Mutating an antibody against a dynein light chain

The target is a dynein light chain from Mucochytrium quahogii: MKENTSKGVNKKQQNENSLADKAVVHCQGADQAVLDFVIAASGKALTLFIKGEFQRYHEVAQEITQACVEKFGGAWHTIVGKSYGSFVSHEDKNLVYISIGQVLVLTYKHG

The starting binder is an antibody Fv: VH: QVQLQQSGTELVMPGASVKMSCKASGYTFTDYAIHWVKQRPGQGLEWIGSIFLLLDYISHNEKFKGKATLTVDESSSTAYMQLSSLTSEDSAVYFCSRNDYGTRYMPYWGQGTSVTVSS VL: DIVLTQSPAILSVSPGERVSFSCRASQNVGSKLHWYQQRTNESPRLIIKYASTLESGIPSRFSGSGSGTDFTLSINSVESEDIADYYCQQDYDDPLTFGGGTKLELK

Backbone model:
Amino acid sequence: MKENTSKGVNKKQQNENSLADKAVVHCQGADQAVLDFVIAASGKALTLFIKGEFQRYHEVAQEITQACVEKFGGAWHTIVGKSYGSFVSHEDKNLVYISIGQVLVLTYKHG
Amino acid sequence: QVQLQQSGTELVMPGASVKMSCKASGYTFTDYAIHWVKQRPGQGLEWIGSIFLLLDYISHNEKFKGKATLTVDESSSTAYMQLSSLTSEDSAVYFCSRNDYGTRYMPYWGQGTSVTVSS
Amino acid sequence: DIVLTQSPAILSVSPGERVSFSCRASQNVGSKLHWYQQRTNESPRLIIKYASTLESGIPSRFSGSGSGTDFTLSINSVESEDIADYYCQQDYDDPLTFGGGTKLELK
Repeated sequence: MKENTSKGVNKKQQNENSLADKAVVHCQGADQAVLDFVIAASGKALTLFIKGEFQRYHEVAQEITQACVEKFGGAWHTIVGKSYGSFVSHEDKNLVYISIGQVLVLTYKHG
Repeated sequence: QVQLQQSGTELVMPGASVKMSCKASGYTFTDYAIHWVKQRPGQGLEWIGSIFLLLDYISHNEKFKGKATLTVDESSSTAYMQLSSLTSEDSAVYFCSRNDYGTRYMPYWGQGTSVTVSS
Repeated sequence: DIVLTQSPAILSVSPGERVSFSCRASQNVGSKLHWYQQRTNESPRLIIKYASTLESGIPSRFSGSGSGTDFTLSINSVESEDIADYYCQQDYDDPLTFGGGTKLELK
């Protein structure tokens, strides 16, 4: 991903404090491309939460889902929270279950 | 009732370090960030940085990178700030504060810790 | 860094008068501008959030207005307990920054 104007690409590529870098994967339910995209989208959405652009977990979930629909098409669903049980039907290789810090993100394609 | 109880006054030598504490009570410690704010005598407020345990996230004002180190002890619900290589410019009152959920304004403040660096 | 410039540095008014405090941001911060009161030897106290929303427990004589770069805090009838320093703060971008403050004095 590149910056769109005057700044050097190297500075942006060297940012190691990204929330995406803190992701822990809890299942192997997705192709690597899907997993990498959802991790990046989750990190970006939680950064907006830290900055007060989002005040509720459902706003984080909505952002991640919209990103997945735009990137991959189809029907995507996301659950975000500190603690929940879940069991979902999903299309093969399209289930991501990760955590960043104490926040769990479940994202999957179905329908 | 949300409370932030800060450690007491520090008189320290130039070049030394000091570590101050901010003990939180009355809320779920991990759900909110703790901010640190400097106020020199007769002067305004300067944001030092914040720590948000929920996401293992620390942010510093660039001016204070290398000067201030922010940590937490989750089991005691206590945030810490260590100031290193102290100079007279570090003589100030240091506040901890807490945001409201999902915001970055600060409705809750500790009573402040006064640090005096002797010459 | 976003610079917040408060003016004047000192306001001297009589009890019961209306007073206004100015805060100007070096760039557009939308409504992400908050106001604090700090009495002598006390911690800051949040009074207005998001430019115009009164914090719970703050007297209704306080009000805030503005957006973008120009913000105003007003007290419609100053009381002796309002003697304090007043600071604006933005959270639009990091680092979080405060204005230099305005001191309110009674004549």

The site combines hydrophobic residues from helices (Leu19, Leu46, Phe49, Ile50, Tyr57) and strands (Ile100, Val103) with polar ones, including Lys51, Glu53, Lys82 and Gln102. Target residues carry no prefix, while H: and L: mark the antibody's heavy and light chains, each numbered sequentially. All structures and binding effects here come from computation, and none has been measured. Each mutant is built on the running best, initially the starting design, and its mutations are kept only if it does better.

We begin with H:Tyr57 to Leu and L:Tyr50 to Val. The first tyrosine, in CDR-H2, rests against Ile50, and the second grazes Gln55. Does the pair damage binding?

Prediction: It does; binding suffers. H:Leu57 still meets Ile50, but H:Phe52 loses Phe49 and H:Arg104 loses Lys51, which may outweigh the contacts gained elsewhere.

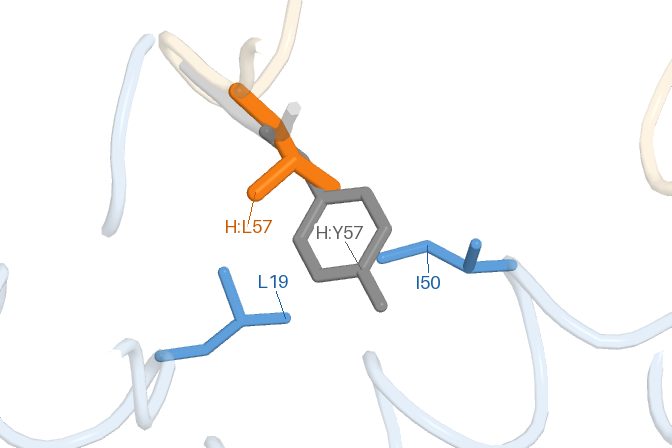
H:Tyr57 to Leu beside Leu19 and Ile50, with the old side chain gray, the new one orange and target residues blue. Here and below, any dashes link polar atoms that lie close in one sampled model; the description keeps to bonds found in a majority of the models.

H:Asp31 in CDR-H1 forms a salt bridge with Lys82, while L:Asp91 has no steady partner on the target. Do H:Asp31 to Asn and L:Asp91 to Thr make a stronger binder?

Prediction: No, a much weaker one. H:Asn31 hydrogen-bonds to Lys82, and L:Thr91 brushes Lys51. A neutral amide is probably a poor substitute for a carboxylate beside lysine, although either mutation could contribute.

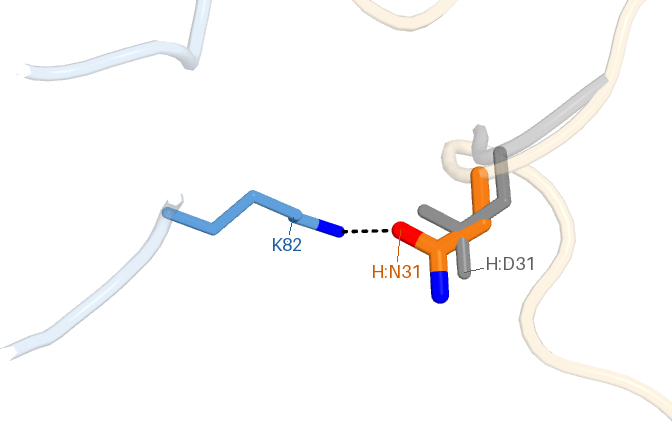
H:Asp31 to Asn, shown with Lys82.

In CDR-H2, H:Leu53 skims Gln102 and H:Tyr57 lies against Ile50. With H:Leu53 to Ile and H:Tyr57 to Leu, does the antibody bind more tightly than the running best?

Prediction: No; binding is weaker. H:Ile53 remains marginal, and H:Leu57 meets Leu19 instead of Ile50. Both mutants with this leucine fall behind, suggesting that tyrosine's broad ring covers the helical surface better.

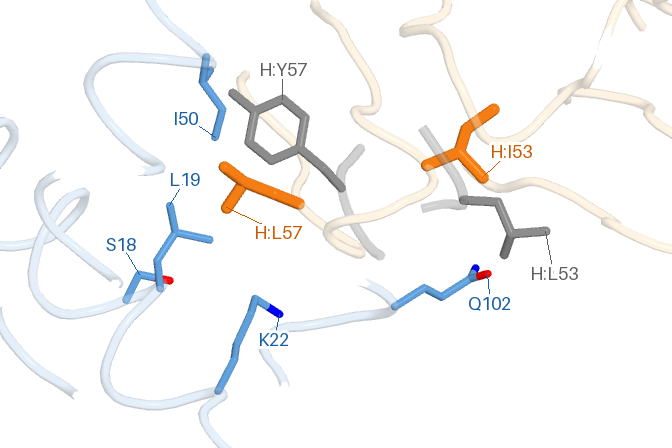
H:Tyr57 to Leu and H:Leu53 to Ile, with Leu19, Ile50 and Gln102.

H:Leu55 nestles among Leu19, Leu46, Ile50, Ile100 and Val103, while H:Gly102 in CDR-H3 lightly touches Gly52, Phe54 and Gln55. Any binding penalty from H:Leu55 to Asp with H:Gly102 to His?

Prediction: Yes, a large one. The mutant cannot be placed reliably on the target, so its contacts are unknown. Burying a charge in a hydrophobic pocket would plausibly be costly.

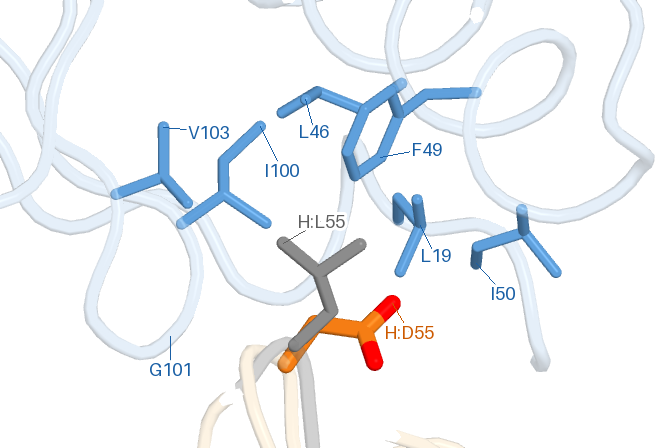
H:Leu55 to Asp, overlaid on the earlier pose among Leu19, Leu46, Ile50, Ile100 and Val103.

Now take H:Ser59 to Thr and L:Lys32 to Arg. The serine makes no lasting target contact, and the lysine, in CDR-L1, pairs with Glu53. Is binding harmed?

Prediction: It isn't; binding improves, and this becomes the running best. L:Arg32 keeps the salt bridge, lies against Gly52 and hydrogen-bonds to the Lys51 backbone, while H:Thr59 just reaches Asn15. Elsewhere, H:Thr30 and H:Tyr101 gain hydrogen bonds. Arginine's ability to engage several partners at once is a likely reason, though the two mutations are not separated.

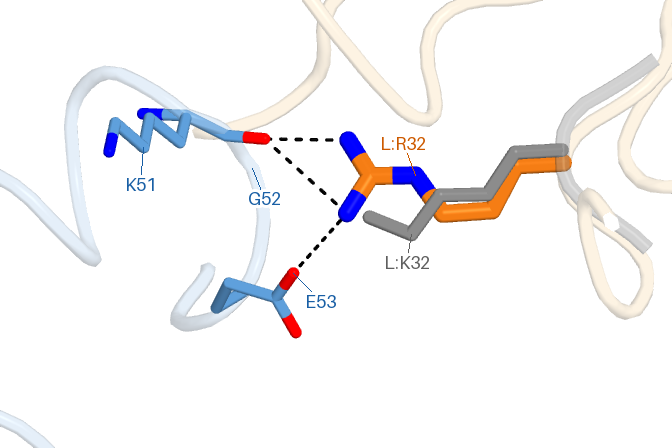
L:Lys32 to Arg, with Lys51, Gly52 and Glu53.

Suppose those positions change again, H:Thr59 to Asn near Asn15 and L:Arg32 to His against Lys51, Gly52 and Glu53. Is this a stronger binder?

Prediction: No, it's weaker. H:Asn59 has no steady contact, and H:His32 hardly reaches Glu53. Histidine, shorter and mostly uncharged, seems unable to replace arginine's interactions.

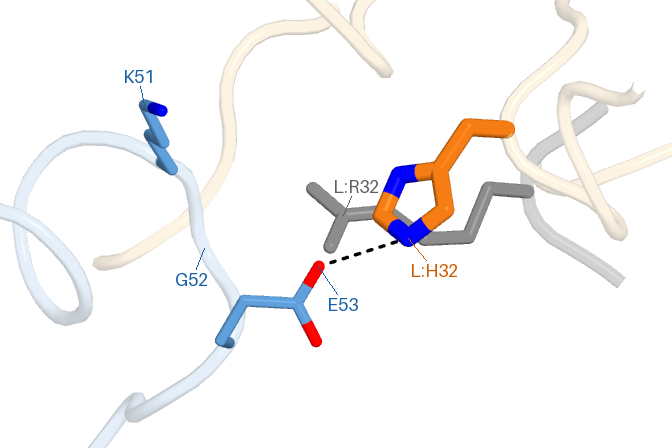
L:Arg32 to His, with Lys51, Gly52 and Glu53.

H:Leu54 contacts the target's Tyr57, Lys82 and Val103 and shares a backbone hydrogen bond with Gln102. H:Tyr101 leans on Phe49 and hydrogen-bonds to the target's Tyr57. Do H:Leu54 to Tyr and H:Tyr101 to Phe tighten binding?

Prediction: Yes, it binds more tightly, and both mutations carry forward. H:Tyr54 keeps the backbone bond and covers Phe49, Ile50 and Val103, while H:Phe101 sits against Phe49 and the target's Tyr57. H:Thr30 and H:Arg104 find new hydrogen bonds, though a few other contacts lapse. Fuller coverage of the hydrophobic patch may explain the gain.

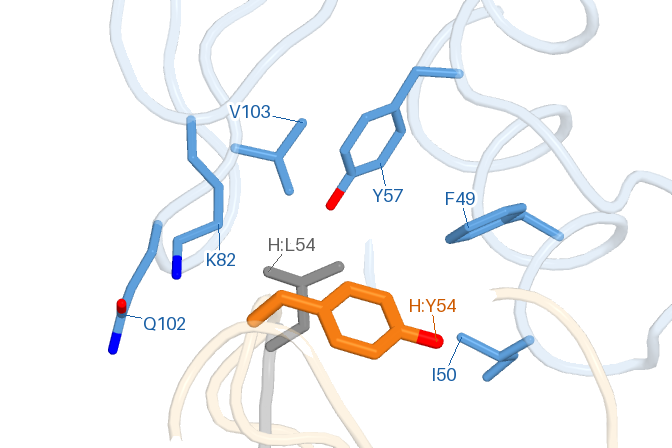
H:Leu54 to Tyr among the target's Phe49, Ile50, Tyr57, Lys82, Gln102 and Val103.

H:Asp31 still pairs with Lys82, and H:Tyr57 now spans Leu19 and Ile50 while hydrogen-bonding to Ser18. Is there a penalty for H:Asp31 to Tyr with H:Tyr57 to Arg?

Prediction: Yes, a severe one. No dependable bound arrangement emerges. Removing a salt bridge and bringing a charge to a nonpolar surface could each hurt.

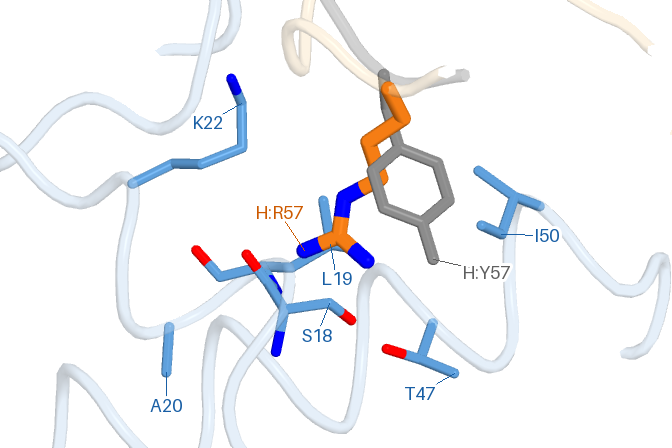
H:Tyr57 to Arg, superimposed on the earlier pose near Ser18, Leu19, Lys22 and Ile50.

Consider H:Asp56 to Gln and H:Gly102 to Arg. The aspartate has a backbone hydrogen bond to Lys22 and another bond to Gln102, while the glycine skirts Phe49, Gly52, Phe54 and Gln55. Does binding suffer?

Prediction: It does, badly. The mutant's placement is uncertain, so contacts offer no explanation. Arginine may simply need more room than the glycine position allows.

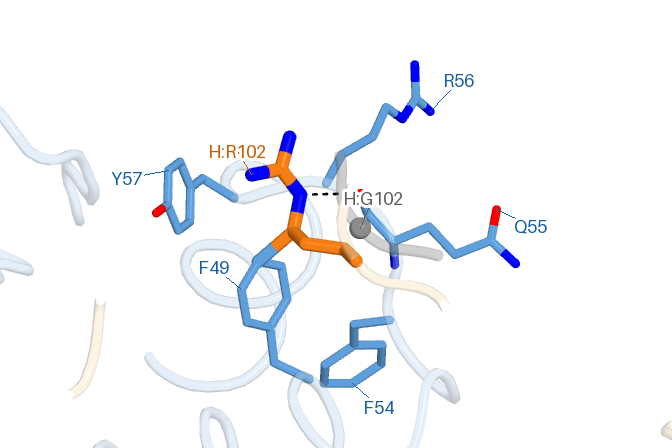
H:Gly102 to Arg, with the target's Phe49, Phe54, Gln55, Arg56 and Tyr57.

H:Thr30 hydrogen-bonds to Lys82 and rests on Gln102, which also bonds to the H:Leu53 backbone. Do H:Thr30 to Lys and H:Leu53 to Phe give a stronger binder?

Prediction: No, a far weaker one. Both new residues make only glancing contact, and H:Tyr54 loses Ile50 and Val103. Repulsion between H:Lys30 and Lys82, or the bulk of H:Phe53, may unsettle the loops.

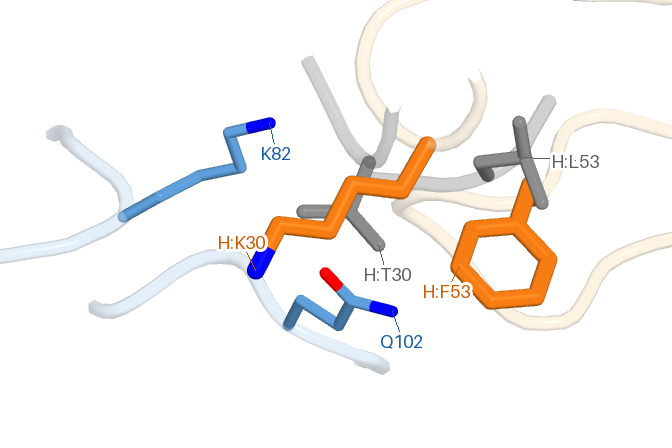
H:Thr30 to Lys and H:Leu53 to Phe, with Lys82 and Gln102.

H:Leu55 occupies the pocket of Leu19, Leu46, Ile100 and Val103. H:Arg104 lies along Lys51 and hydrogen-bonds to the Ile50 backbone. Is binding tighter after H:Leu55 to Gln and H:Arg104 to Leu?

Prediction: No; it is much weaker. H:Gln55 touches Ile50 and bonds to the Ile100 backbone but gives up leucine's packing. H:Leu104 keeps Lys51 without the bond to Ile50. Each position seems to receive chemistry that suits it poorly.

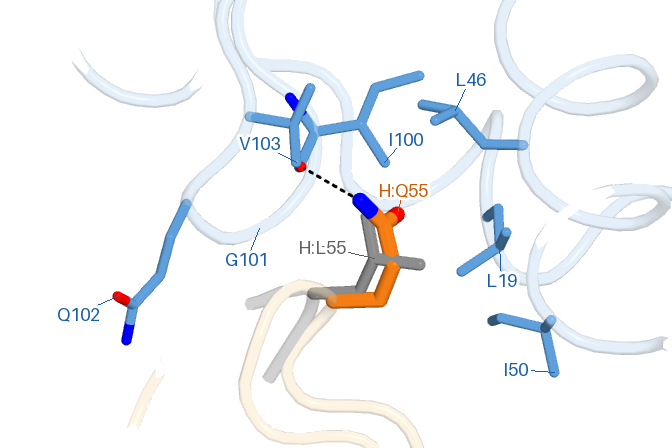
H:Leu55 to Gln among Leu19, Leu46, Ile50, Ile100 and Val103.

H:Tyr57 engages Ser18, Leu19 and Ile50, and H:Phe101 meets the target's Phe49 and Tyr57. Any penalty from changing their rings, H:Tyr57 to His and H:Phe101 to Trp?

Prediction: Yes, a heavy one. H:His57 retains only Leu19. H:Trp101 keeps its partners, but H:Thr30 loses its bonds to Lys82 and H:Tyr54 leaves Val103. Histidine may cover too little, while tryptophan may displace its neighbors.

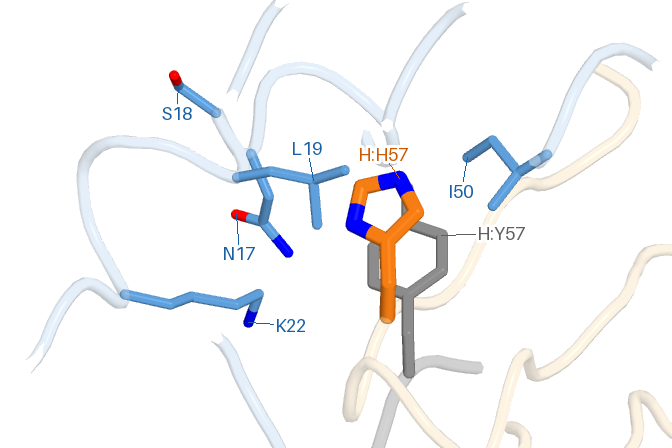
H:Tyr57 to His near Ser18, Leu19 and Ile50.

H:Asp31 to Gly changes the partner of Lys82, and H:Leu55 to Tyr changes the occupant of the pocket around Leu46 and Ile100. Do they damage binding?

Prediction: They do; binding suffers greatly. There is no trustworthy pose to inspect, but glycine cannot form the salt bridge, and tyrosine may be too large for the pocket.

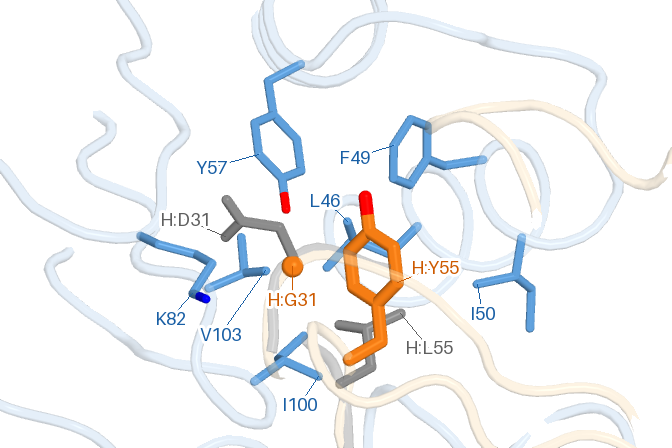
H:Leu55 to Tyr and H:Asp31 to Gly, overlaid on the earlier pose with Leu46, Lys82, Ile100 and Val103.

In CDR-H3, H:Phe101 contacts the target's Phe49 and Tyr57, while H:Arg104 contacts Lys51 and the Ile50 backbone. Is the mutant with H:Phe101 to Leu and H:Arg104 to Asn a stronger binder?

Prediction: Yes, stronger, and it becomes the running best. H:Leu101 keeps both aromatic partners, H:Asn104 preserves the hydrogen bond to Ile50, and the H:Gly102 backbone gains one to Gln55. Smaller side chains that do similar jobs may let the loop settle closer.

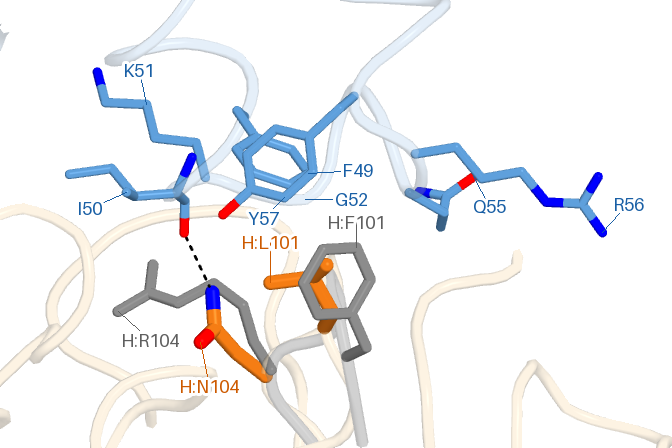
H:Phe101 to Leu and H:Arg104 to Asn, with the target's Phe49, Ile50, Lys51, Gln55 and Tyr57.

Take H:Asp31 to Glu, at the Lys82 salt bridge, together with H:Leu101 to Asn, against the target's Phe49 and Tyr57. Does this bind more tightly than the running best?

Prediction: No; binding is far weaker. H:Glu31 only grazes Lys82, H:Asn101 only brushes Phe49 and Gln55, and the H:Gly102 bond disappears. The longer acid may be misaligned, and an amide probably suits the aromatic patch poorly.

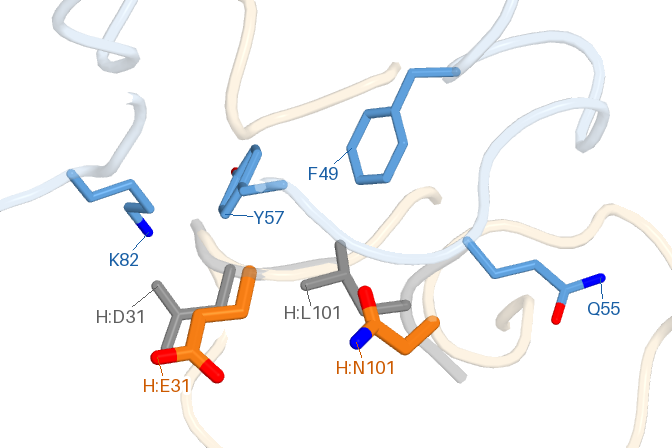
H:Leu101 to Asn and H:Asp31 to Glu, with the target's Phe49, Gln55, Tyr57 and Lys82.

L:Arg32 holds Lys51, Gly52 and Glu53, whereas L:Asp91 in CDR-L3 scarcely meets Lys51. Is there a cost to L:Arg32 to Ser with L:Asp91 to Tyr?

Prediction: Yes, a large cost. L:Ser32 makes no steady contact, L:Tyr91 settles against Lys51, and H:Asn104 moves its hydrogen bond from Ile50 to Lys51. The new packing apparently cannot make up for arginine's lost interactions.

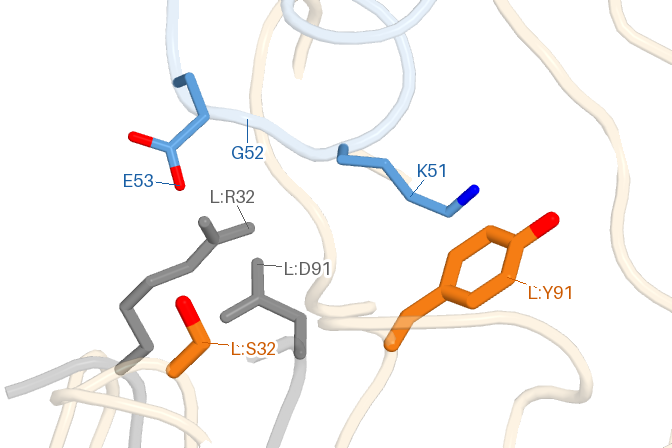
L:Arg32 to Ser and L:Asp91 to Tyr, with Lys51, Gly52 and Glu53.

H:Asp31 to Glu and L:Arg32 to Lys preserve the charges that pair with Lys82 and Glu53, respectively. Do these mutations hurt binding?

Prediction: They do, sharply. L:Lys32 keeps its salt bridge and bonds to the Gly52 backbone instead of Lys51, but H:Glu31 again makes only faint contact with Lys82. Geometry appears to matter as well as charge.

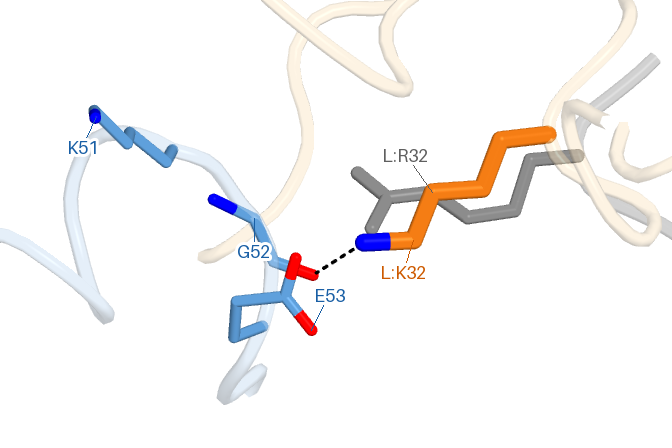
L:Arg32 to Lys, with Lys51, Gly52 and Glu53.

H:Phe52 rests on Ile50, and H:Leu101 on the target's Phe49 and Tyr57. Do H:Phe52 to Met and H:Leu101 to Ser strengthen the binder?

Prediction: No, it's much weaker. H:Met52 keeps Ile50, but H:Ser101 merely skims Phe49 and Gln55, and H:Gly102 loses its hydrogen bond. Lost hydrophobic packing probably outweighs a new salt bridge between L:Asp93 and Lys51.

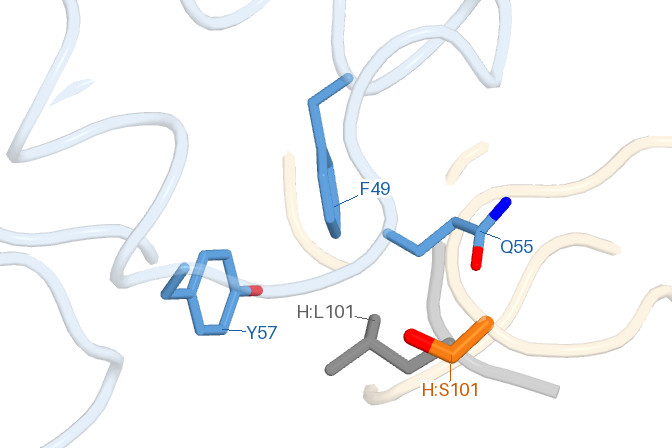
H:Leu101 to Ser, with the target's Phe49, Gln55 and Tyr57.

The best design overall carries H:Leu54 to Tyr, H:Ser59 to Thr, H:Tyr101 to Leu (by way of Phe), H:Arg104 to Asn and L:Lys32 to Arg. It is predicted to bind far better than the start, and its interface is modelled with confidence.

Its sequence is: VH: QVQLQQSGTELVMPGASVKMSCKASGYTFTDYAIHWVKQRPGQGLEWIGSIFLYLDYITHNEKFKGKATLTVDESSSTAYMQLSSLTSEDSAVYFCSRNDLGTNYMPYWGQGTSVTVSS VL: DIVLTQSPAILSVSPGERVSFSCRASQNVGSRLHWYQQRTNESPRLIIKYASTLESGIPSRFSGSGSGTDFTLSINSVESEDIADYYCQQDYDDPLTFGGGTKLELK

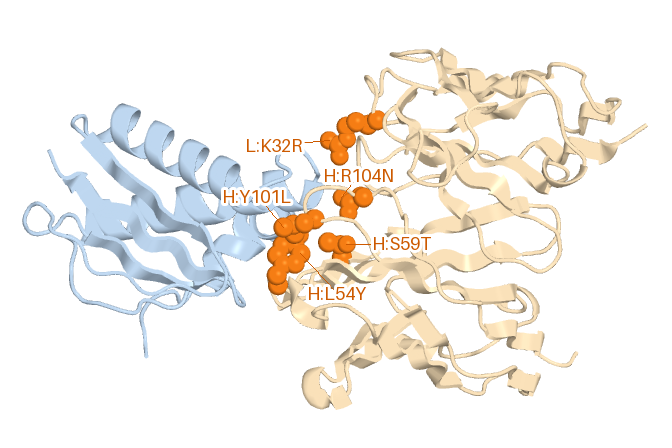
The final complex, with the target pale blue, the binder pale orange and side chains that differ from the start as orange spheres.

So what does this target want? Because the mutations come in pairs, each preference is an inference. The predictions favor a hydrophobic center supplied by CDR-H2: H:Leu55 in the pocket of Leu19, Leu46, Ile100 and Val103, with the rings of H:Phe52, H:Tyr54 and H:Tyr57 around Ile50. In CDR-H3 they favor a medium-sized nonpolar residue, H:Leu101, against the target's Phe49 and Tyr57, alongside tiny H:Gly102 and a compact hydrogen-bond donor, H:Asn104.

Around that center, they favor closely fitted polar contacts: short, acidic H:Asp31 and hydrogen-bonding H:Thr30 at Lys82, H:Asp56 at Gln102, and long, positive L:Arg32 at Glu53 and the neighboring backbone. They disfavor polar or oversized replacements for H:Leu55, small polar ones for H:Leu101, bulk in place of H:Gly102, and giving up H:Tyr57, H:Asp31 or L:Arg32, even for a chemically similar residue.